# Side-chain preferences of a nanobody against an Arabidopsis α/β-hydrolase

A protein surface built from helices and loops mixes nonpolar side chains with charges and exposed backbone groups. A binder must cover the nonpolar parts while compensating the polar ones for the water they lose. Here a nanobody (VHH) meets that problem on an alpha/beta-Hydrolases superfamily protein from Arabidopsis. All structures and binding outcomes are computational estimates, and none has been measured.

Target sequence: MAASSSSNRADFVVQPKGEHRVTIVWLHDKDEHFSDSVQFVKNLNLNNIKWICPSLVLPTSRNKPEYNINHALYLTAERVANLFSDEPENVIKGVGGFGMGAAVALHFATSCALNHYTINPRVVVGISGWLSKAKSLKRSIEFASYEAPARAASQSILLTHGQRDHVPHLCGCGEEAAFILREAGFRDVRFLPFARFGPIAHEINRNVMVKSWLEEKLPLDVVLAKECLP

Starting nanobody: QGQLVESGGGLVQPGGSLRLSCADAGDMFSISIMAWYRQAPGKERELVARINSFGTPEYADFVKGRFTISRDNAKSTLYLQMNSLKPEDTAMYYCARLDPRYIDEYYWGQGTRVTVSA

The two are predicted to dock like this:
């Protein structure tokens, strides 16, 4: 097992199958480990993507001051930005995650659009995530830089709710995030609530949806590809 | 939390110069996007200039090279050098900060008055 060979990053890297065209940072939830991220991204079985699955220490809301969660989102987003610093400029960047990891992914992506970082992800995946204190995001986009509207418009965002049917109010966080992002000028935002699929099949359907969406948005080789149809 | 305090405003003749300062008592100045806005009586607040944490400035079209925004991260201070002032530059000038912890807010100072008159 060579997992310890990259210890100076405190991260786990899944090397791309085939040509390295995309780098995606995948963020686990507050009660998970990087190995859960590794298992998830390997199960997607996608070509051409280098996955960086950092080991994160995410605070629980119970034990933190009132704005501690926003500080944690910022610090983790800054770490995400640093993980990309060694990546080739010509490689497409993406970010995604579960739960609090998804909230970090959304905070990072919106911060990139606001020009807080020089990088800008092309794809963003939030599974059971939320936007923290974002009601005036449109105003912030307008004030941040002349480039910020174009940076927002260039991102593709998938939001999905991977929870069971009996907790429908949690799906509302994803729907609210999608609305806020669209109003702020993120032109390609897709919200896919799990309610259509039910709780029994939701994990399988979630993974298929994420895989299919990434294949749609990214220049990936398809292992079992059909020929292009007329 | 931190506060933004503008200074350096005053009365000046057309063609004159002023240097505005904005001191940020907060702890996030160096990583924030900073801006100057102005508001003339009866008008809406408008952008004058902004500068990101990397020092890259942007200017409103009406500035036309007359103003220079800069920042000193060691002193947590934002500056606006205003040259070739015109009567239409008369306004209350506000410092603003976009903090990366909060993606939906500018924080505002109280403003400093600039009056340009013959």

Numbering is sequential along each chain and follows no antibody scheme. Each candidate carries one edit and is compared with the parent sequence, meaning the best design up to that point.

## 1. Arg50→Lys

Arg50, in the binder's CDR2, hydrogen-bonds to the backbone of target Glu142 and Phe143 and rests against Ala144 and Ser145. Lysine in its place gives a large predicted loss, and the parent sequence is kept. No reliable bound structure emerges. Positive charge alone appears insufficient, perhaps because lysine lacks the reach and the flat array of hydrogen-bond donors that arginine offers.

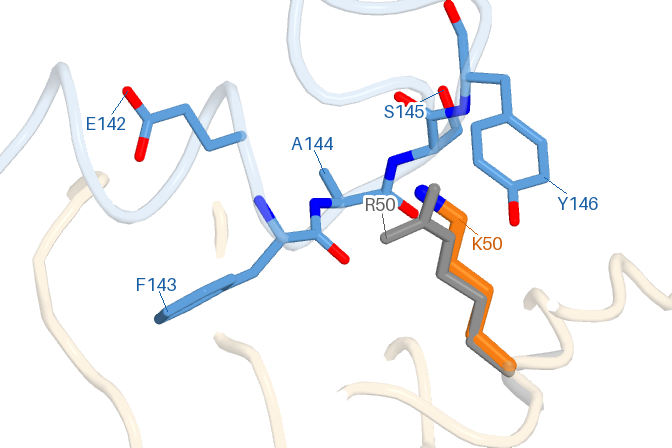
Arg50→Lys is laid onto the parent's pose near target Glu142 to Tyr146, with the old side chain gray, the new one orange and target residues blue. Dashes in these pictures mark polar contacts in a single prediction; the text goes by what most predictions agree on, which may be fewer bonds.

## 2. Arg50→Gln

This candidate replaces the same arginine, with its bonds to the target backbone, by a neutral amide. The result is a predicted loss, so arginine stays. The pose is again uncertain. Glutamine can donate hydrogen bonds but may be too short to make these ones, although nothing in the contacts explains why it costs less than lysine.

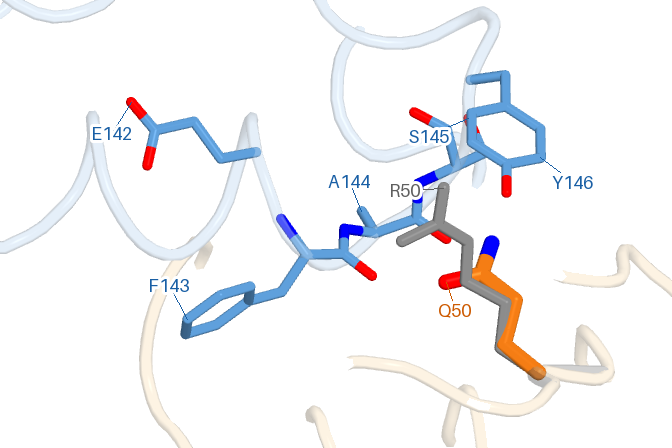
Arg50→Gln is overlaid on the parent's pose beside target Glu142 to Tyr146.

## 3. Asp104→Arg

In CDR3, binder Asp104 lies against target Lys133, Ala134 and Ser136 and hydrogen-bonds to the backbone of Lys135. Reversing its charge brings a large predicted loss, and the edit is dropped. The candidate cannot be placed with confidence. A long cation probably suits this lysine-bearing loop poorly, and its side chain cannot accept a hydrogen bond as a carboxylate does.

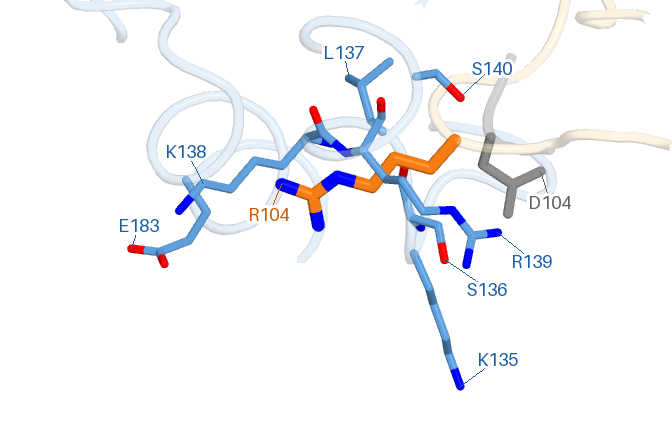
Asp104→Arg is superimposed on the parent's pose near target Lys135 to Ser140 and Glu183.

## 4. Ser53→Arg

Ser53 of the binder's CDR2 only grazes target His116. Exchanging it for arginine yields a large predicted gain, and this candidate becomes the parent sequence. Arg53 forms a salt bridge with Glu78 on a target helix. The likely advantage is that a position contributing little now has both the length and the charge to engage an acidic partner.

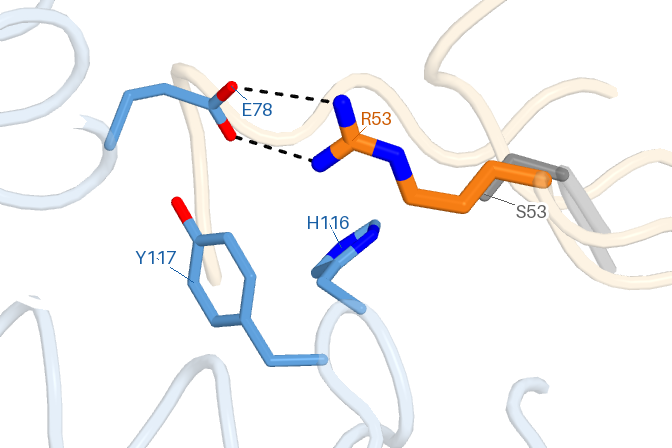
Ser53→Arg is shown with target Glu78, His116 and Tyr117.

## 5. Leu98→Phe

Binder Leu98, in CDR3, sits among target His116, Ser140, Phe143 and Ala144. A large predicted loss follows its replacement by phenylalanine, so leucine is retained.

The ring touches target Leu114 and Phe143 but gives up the other partners. Binder Arg50 and Arg53 gain hydrogen bonds, while binder Tyr102 and Asp104 lose theirs to target Asn68 and the Ala134 backbone, respectively. The larger, rigid side chain may shift how CDR3 is seated.

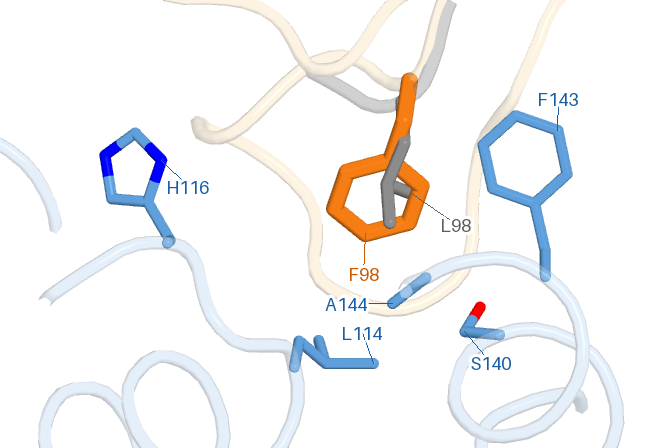
Leu98→Phe appears among target Leu114, His116, Ser140, Phe143 and Ala144.

## 6. Glu105→Asp

Glu105 in the binder's CDR3 makes a salt bridge with target Lys133. Shortening it by one methylene leaves predicted binding essentially unchanged, and the parent sequence stands. Asp105 loses the bridge and merely brushes target Ser140. That ion pair therefore seems to be worth little, as is common where water competes for both charges.

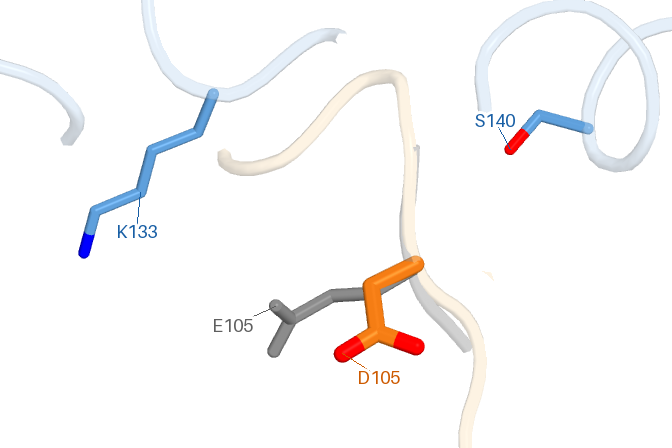
Glu105→Asp is drawn with target Lys133 and Ser140.

## 7. Glu58→Lys

Binder Glu58, in CDR2, lies along target Ser145 and Tyr146 and hydrogen-bonds to the Tyr146 backbone. With lysine here, the candidate shows a large predicted loss and is set aside. No dependable pose is available. Plausibly, the amine cannot replace the carboxylate as a hydrogen-bond acceptor, and it adds positive charge to a region already served by binder Arg50.

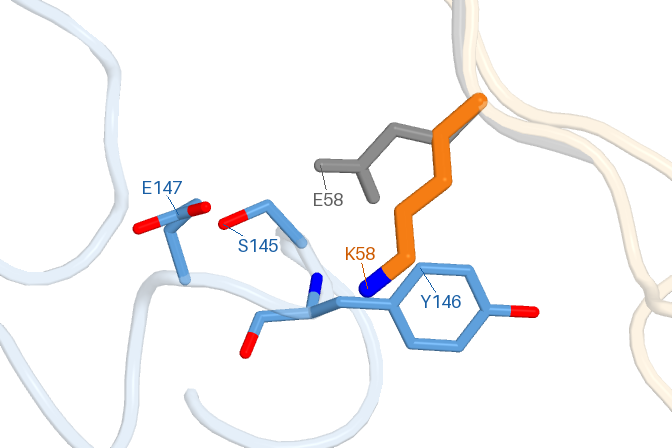
Glu58→Lys is laid onto the parent's pose next to target Ser145, Tyr146 and Glu147.

## 8. Glu58→Asp

Aspartate keeps the charge of binder Glu58 while shortening the side chain that meets target Ser145 and Tyr146. This edit produces a predicted loss, and glutamate remains. Asp58 preserves both the packing partners and the hydrogen bond, so the contacts do not explain the difference. The shorter arm may make the same interactions with poorer geometry.

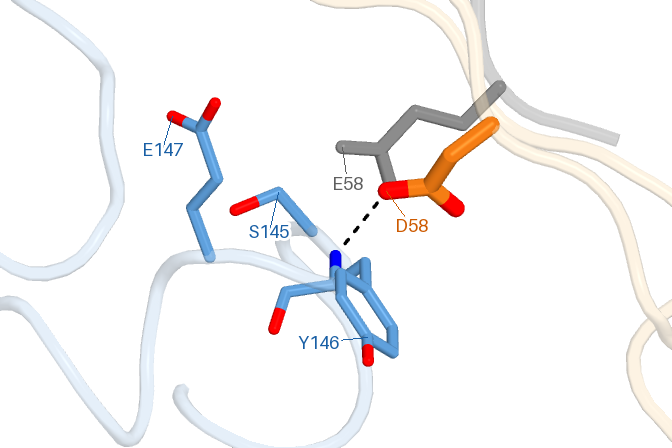
Glu58→Asp is seen beside target Ser145, Tyr146 and Glu147.

## 9. Ile103→Lys

Ile103 of the binder's CDR3 nestles among target Thr110, Leu114, Leu131, Ala134 and Leu137, and its backbone hydrogen-bonds to Ser140. Lysine causes a large predicted loss and is not carried forward. The bound arrangement is uncertain, but the parent's mostly nonpolar pocket suggests a reason: an amine entering it would shed water without finding a countercharge.

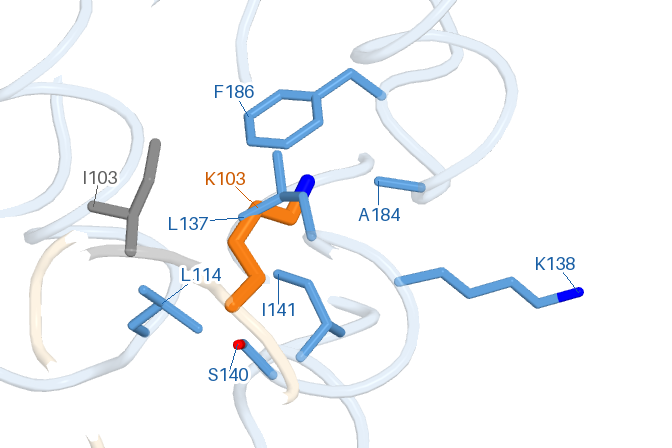
Ile103→Lys is overlaid on the parent's pose near target Leu114, Leu137, Ser140, Ile141 and Phe186.

## 10. Ala35→Glu

The small side chain of binder Ala35, in CDR1, touches target Phe143. Introducing glutamate leads to a large predicted loss, leaving the parent sequence as it is. No convincing complex is obtained. Added bulk and a charge beside the aromatic ring could each be responsible, and this edit does not separate them.

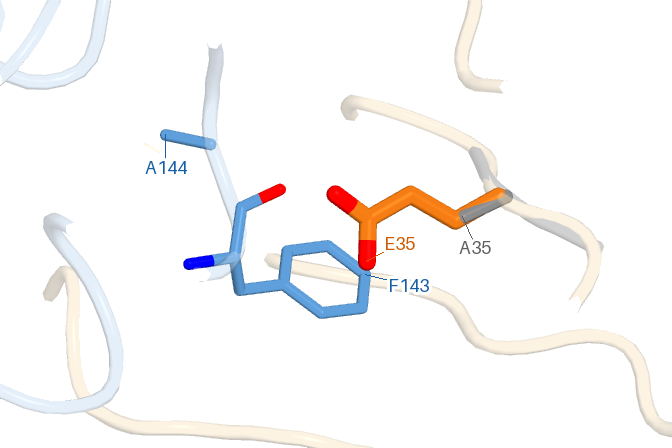
Ala35→Glu is superimposed on the parent's pose by target Phe143 and Ala144.

## 11. Ile31→Val

Binder Ile31, also in CDR1, leans against target Tyr74. Trimming it to valine gives a predicted gain, and Val31 joins Arg53 in the parent sequence. Valine makes only glancing contact with target Tyr74 and His116, so no substantial new interaction accounts for the result. A smaller branched residue may let its neighbours settle more comfortably.

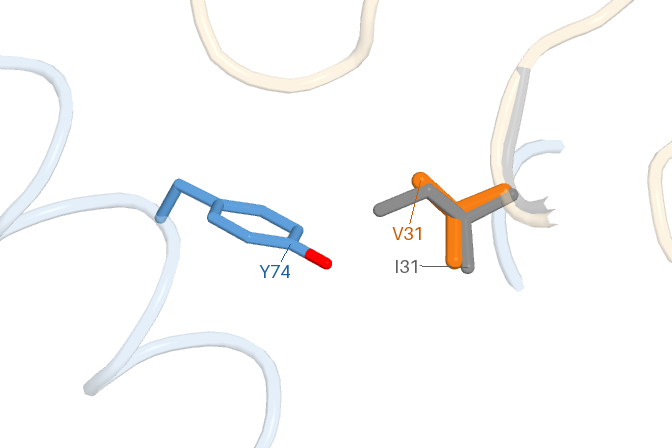
Ile31→Val is shown beside target Tyr74.

## 12. Tyr106→Ile

Tyr106 in the binder's CDR3 contacts target Arg139 and Phe143. The isoleucine candidate registers a predicted gain and becomes the parent sequence.

Ile106 keeps both partners. Binder Leu98 trades target His116 and Ala144 for Leu114, and binder Asp104 loses a hydrogen bond to the target Ala134 backbone. A compact aliphatic group may fit this helix face better, though the mixed changes leave the cause unclear.

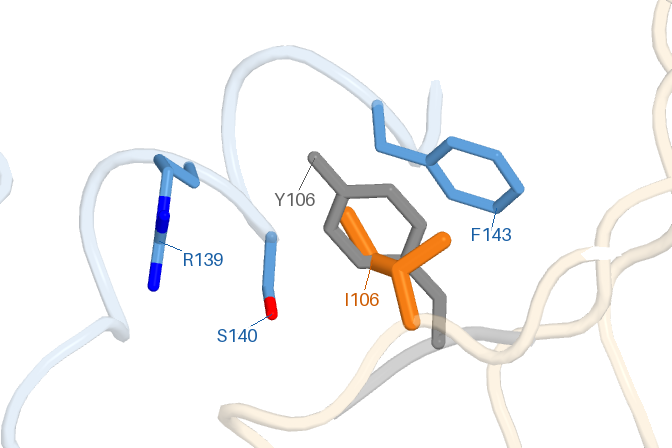
Tyr106→Ile appears with target Arg139, Ser140 and Phe143.

## 13. Tyr59→Leu

Binder Tyr59, in CDR2, hydrogen-bonds to target Tyr146 through its own backbone. Leucine brings no appreciable predicted gain or loss, so tyrosine is kept. The bond persists with Leu59, which probably explains the tolerance, since the interacting atoms are common to both residues.

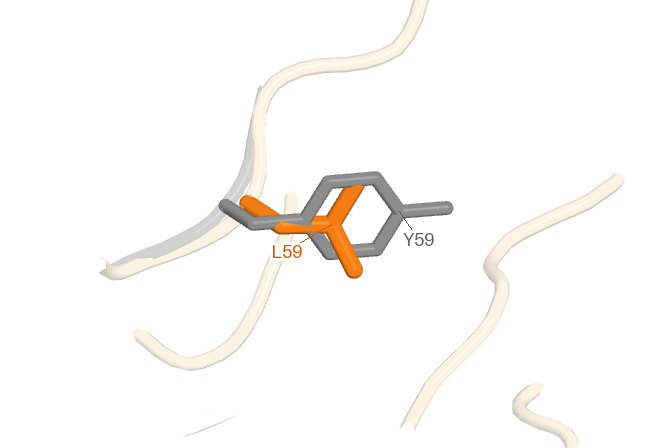
Tyr59→Leu is shown with no target residue near enough to be drawn.

## 14. Tyr102→Asp

In CDR3, binder Tyr102 hydrogen-bonds to target Asn68 and rests on Asn70. Predicted binding is about level after the change to aspartate, and the parent sequence is retained.

Asp102 scarcely reaches target Asn70. Binder Ile103 exchanges target Thr110 and Ala134 for His107, and binder Leu98 leaves target Leu114. The tyrosine's contacts appear dispensable, or else the rearrangement offsets their removal.

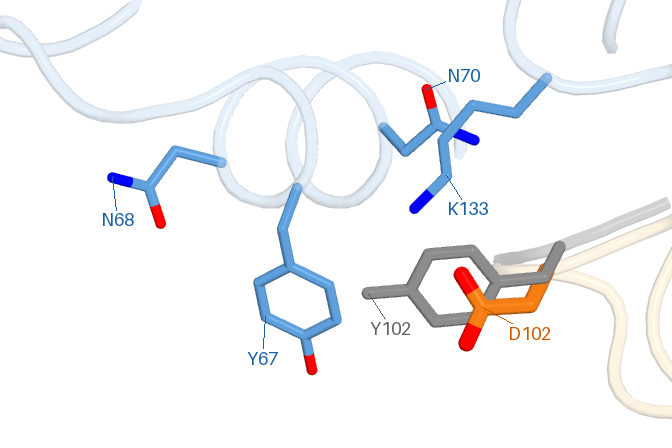
Tyr102→Asp is drawn near target Tyr67, Asn68, Asn70 and Lys133.

## 15. Asp104→Pro

Proline replaces binder Asp104, which lies along the target loop from Lys133 to Ser136 and bonds to the Lys135 backbone. The outcome is a predicted loss, and aspartate stays.

Pro104 still contacts the loop, adds target Leu137 and forms a hydrogen bond from its own backbone to Ser136, but the Lys135 bond disappears. Binder Ile103 also parts from target Ala134 and Leu137, and the backbone of binder Arg101 loses its bond to target Asn70. Both the missing carboxylate and a constrained CDR3 may contribute.

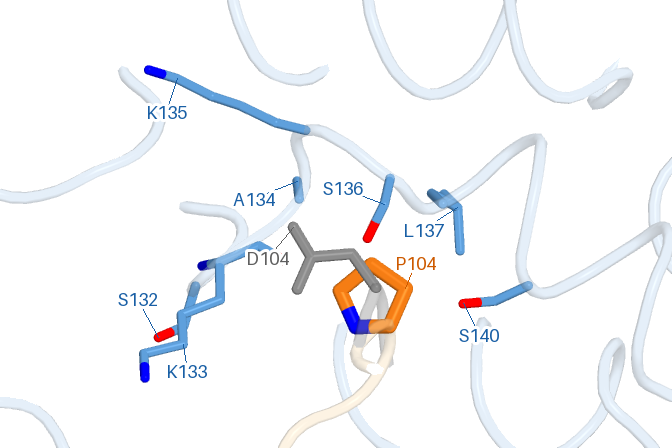
Asp104→Pro is seen against target Ser132 to Leu137 and Ser140.

## 16. Arg50→Thr

In the current parent sequence, binder Arg50 runs along target Phe143 to Tyr146 and bonds to the Glu142 and Phe143 backbone. Threonine incurs a predicted loss and is not adopted.

Thr50 only skims target Phe143 and Ala144. Binder Leu47 now touches target Tyr146, and binder Glu58 bonds to target Ser145, but these additions apparently cannot make up for arginine's reach and hydrogen bonds.

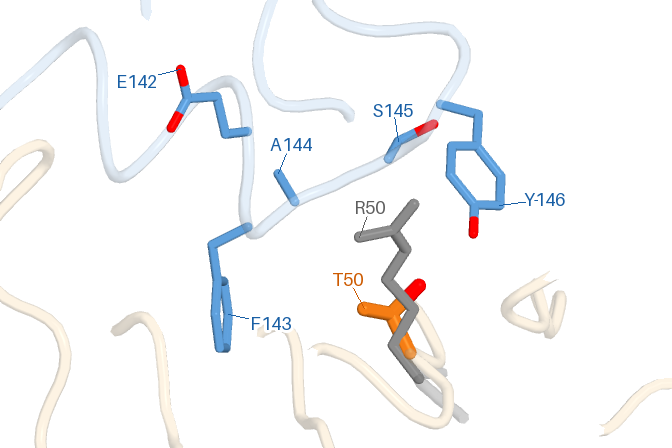
Arg50→Thr is shown with target Glu142 to Tyr146.

## The resulting design and what the target favors

The best design is candidate 12, which carries Ile31→Val, Ser53→Arg and Tyr106→Ile. It shows a large predicted gain over the start, and its interface is modelled with confidence.

Final nanobody: QGQLVESGGGLVQPGGSLRLSCADAGDMFSVSIMAWYRQAPGKERELVARINRFGTPEYADFVKGRFTISRDNAKSTLYLQMNSLKPEDTAMYYCARLDPRYIDEIYWGQGTRVTVSA

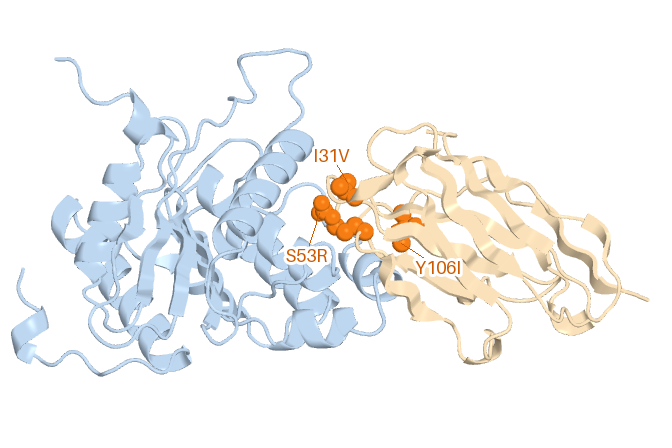
The whole final complex has the target in pale blue and the binder in pale orange, with side chains that differ from the start as orange spheres.

In the binder's CDR2, the predictions favor long, charged side chains with specific partners: Arg53 for target Glu78, Arg50 for the backbone of target Glu142 and Phe143, and Glu58 for the backbone of target Tyr146. Matching the charge is not enough at positions 50 and 58, where even lysine and aspartate, respectively, bring predicted losses.

In CDR3, they favor aliphatic side chains at binder positions 98, 103 and 106, facing the surface around target Leu114, Leu137 and Phe143, together with Asp104 against the lysine-bearing loop. CDR1 does best with the smaller residues tried, Val31 and Ala35. Binder positions 59, 102 and 105 each tolerate the one alternative examined.

The predictions argue against reversing the charge at binder position 58 or 104, introducing one at 35 or 103, shortening Arg50, or placing phenylalanine at 98 or proline at 104.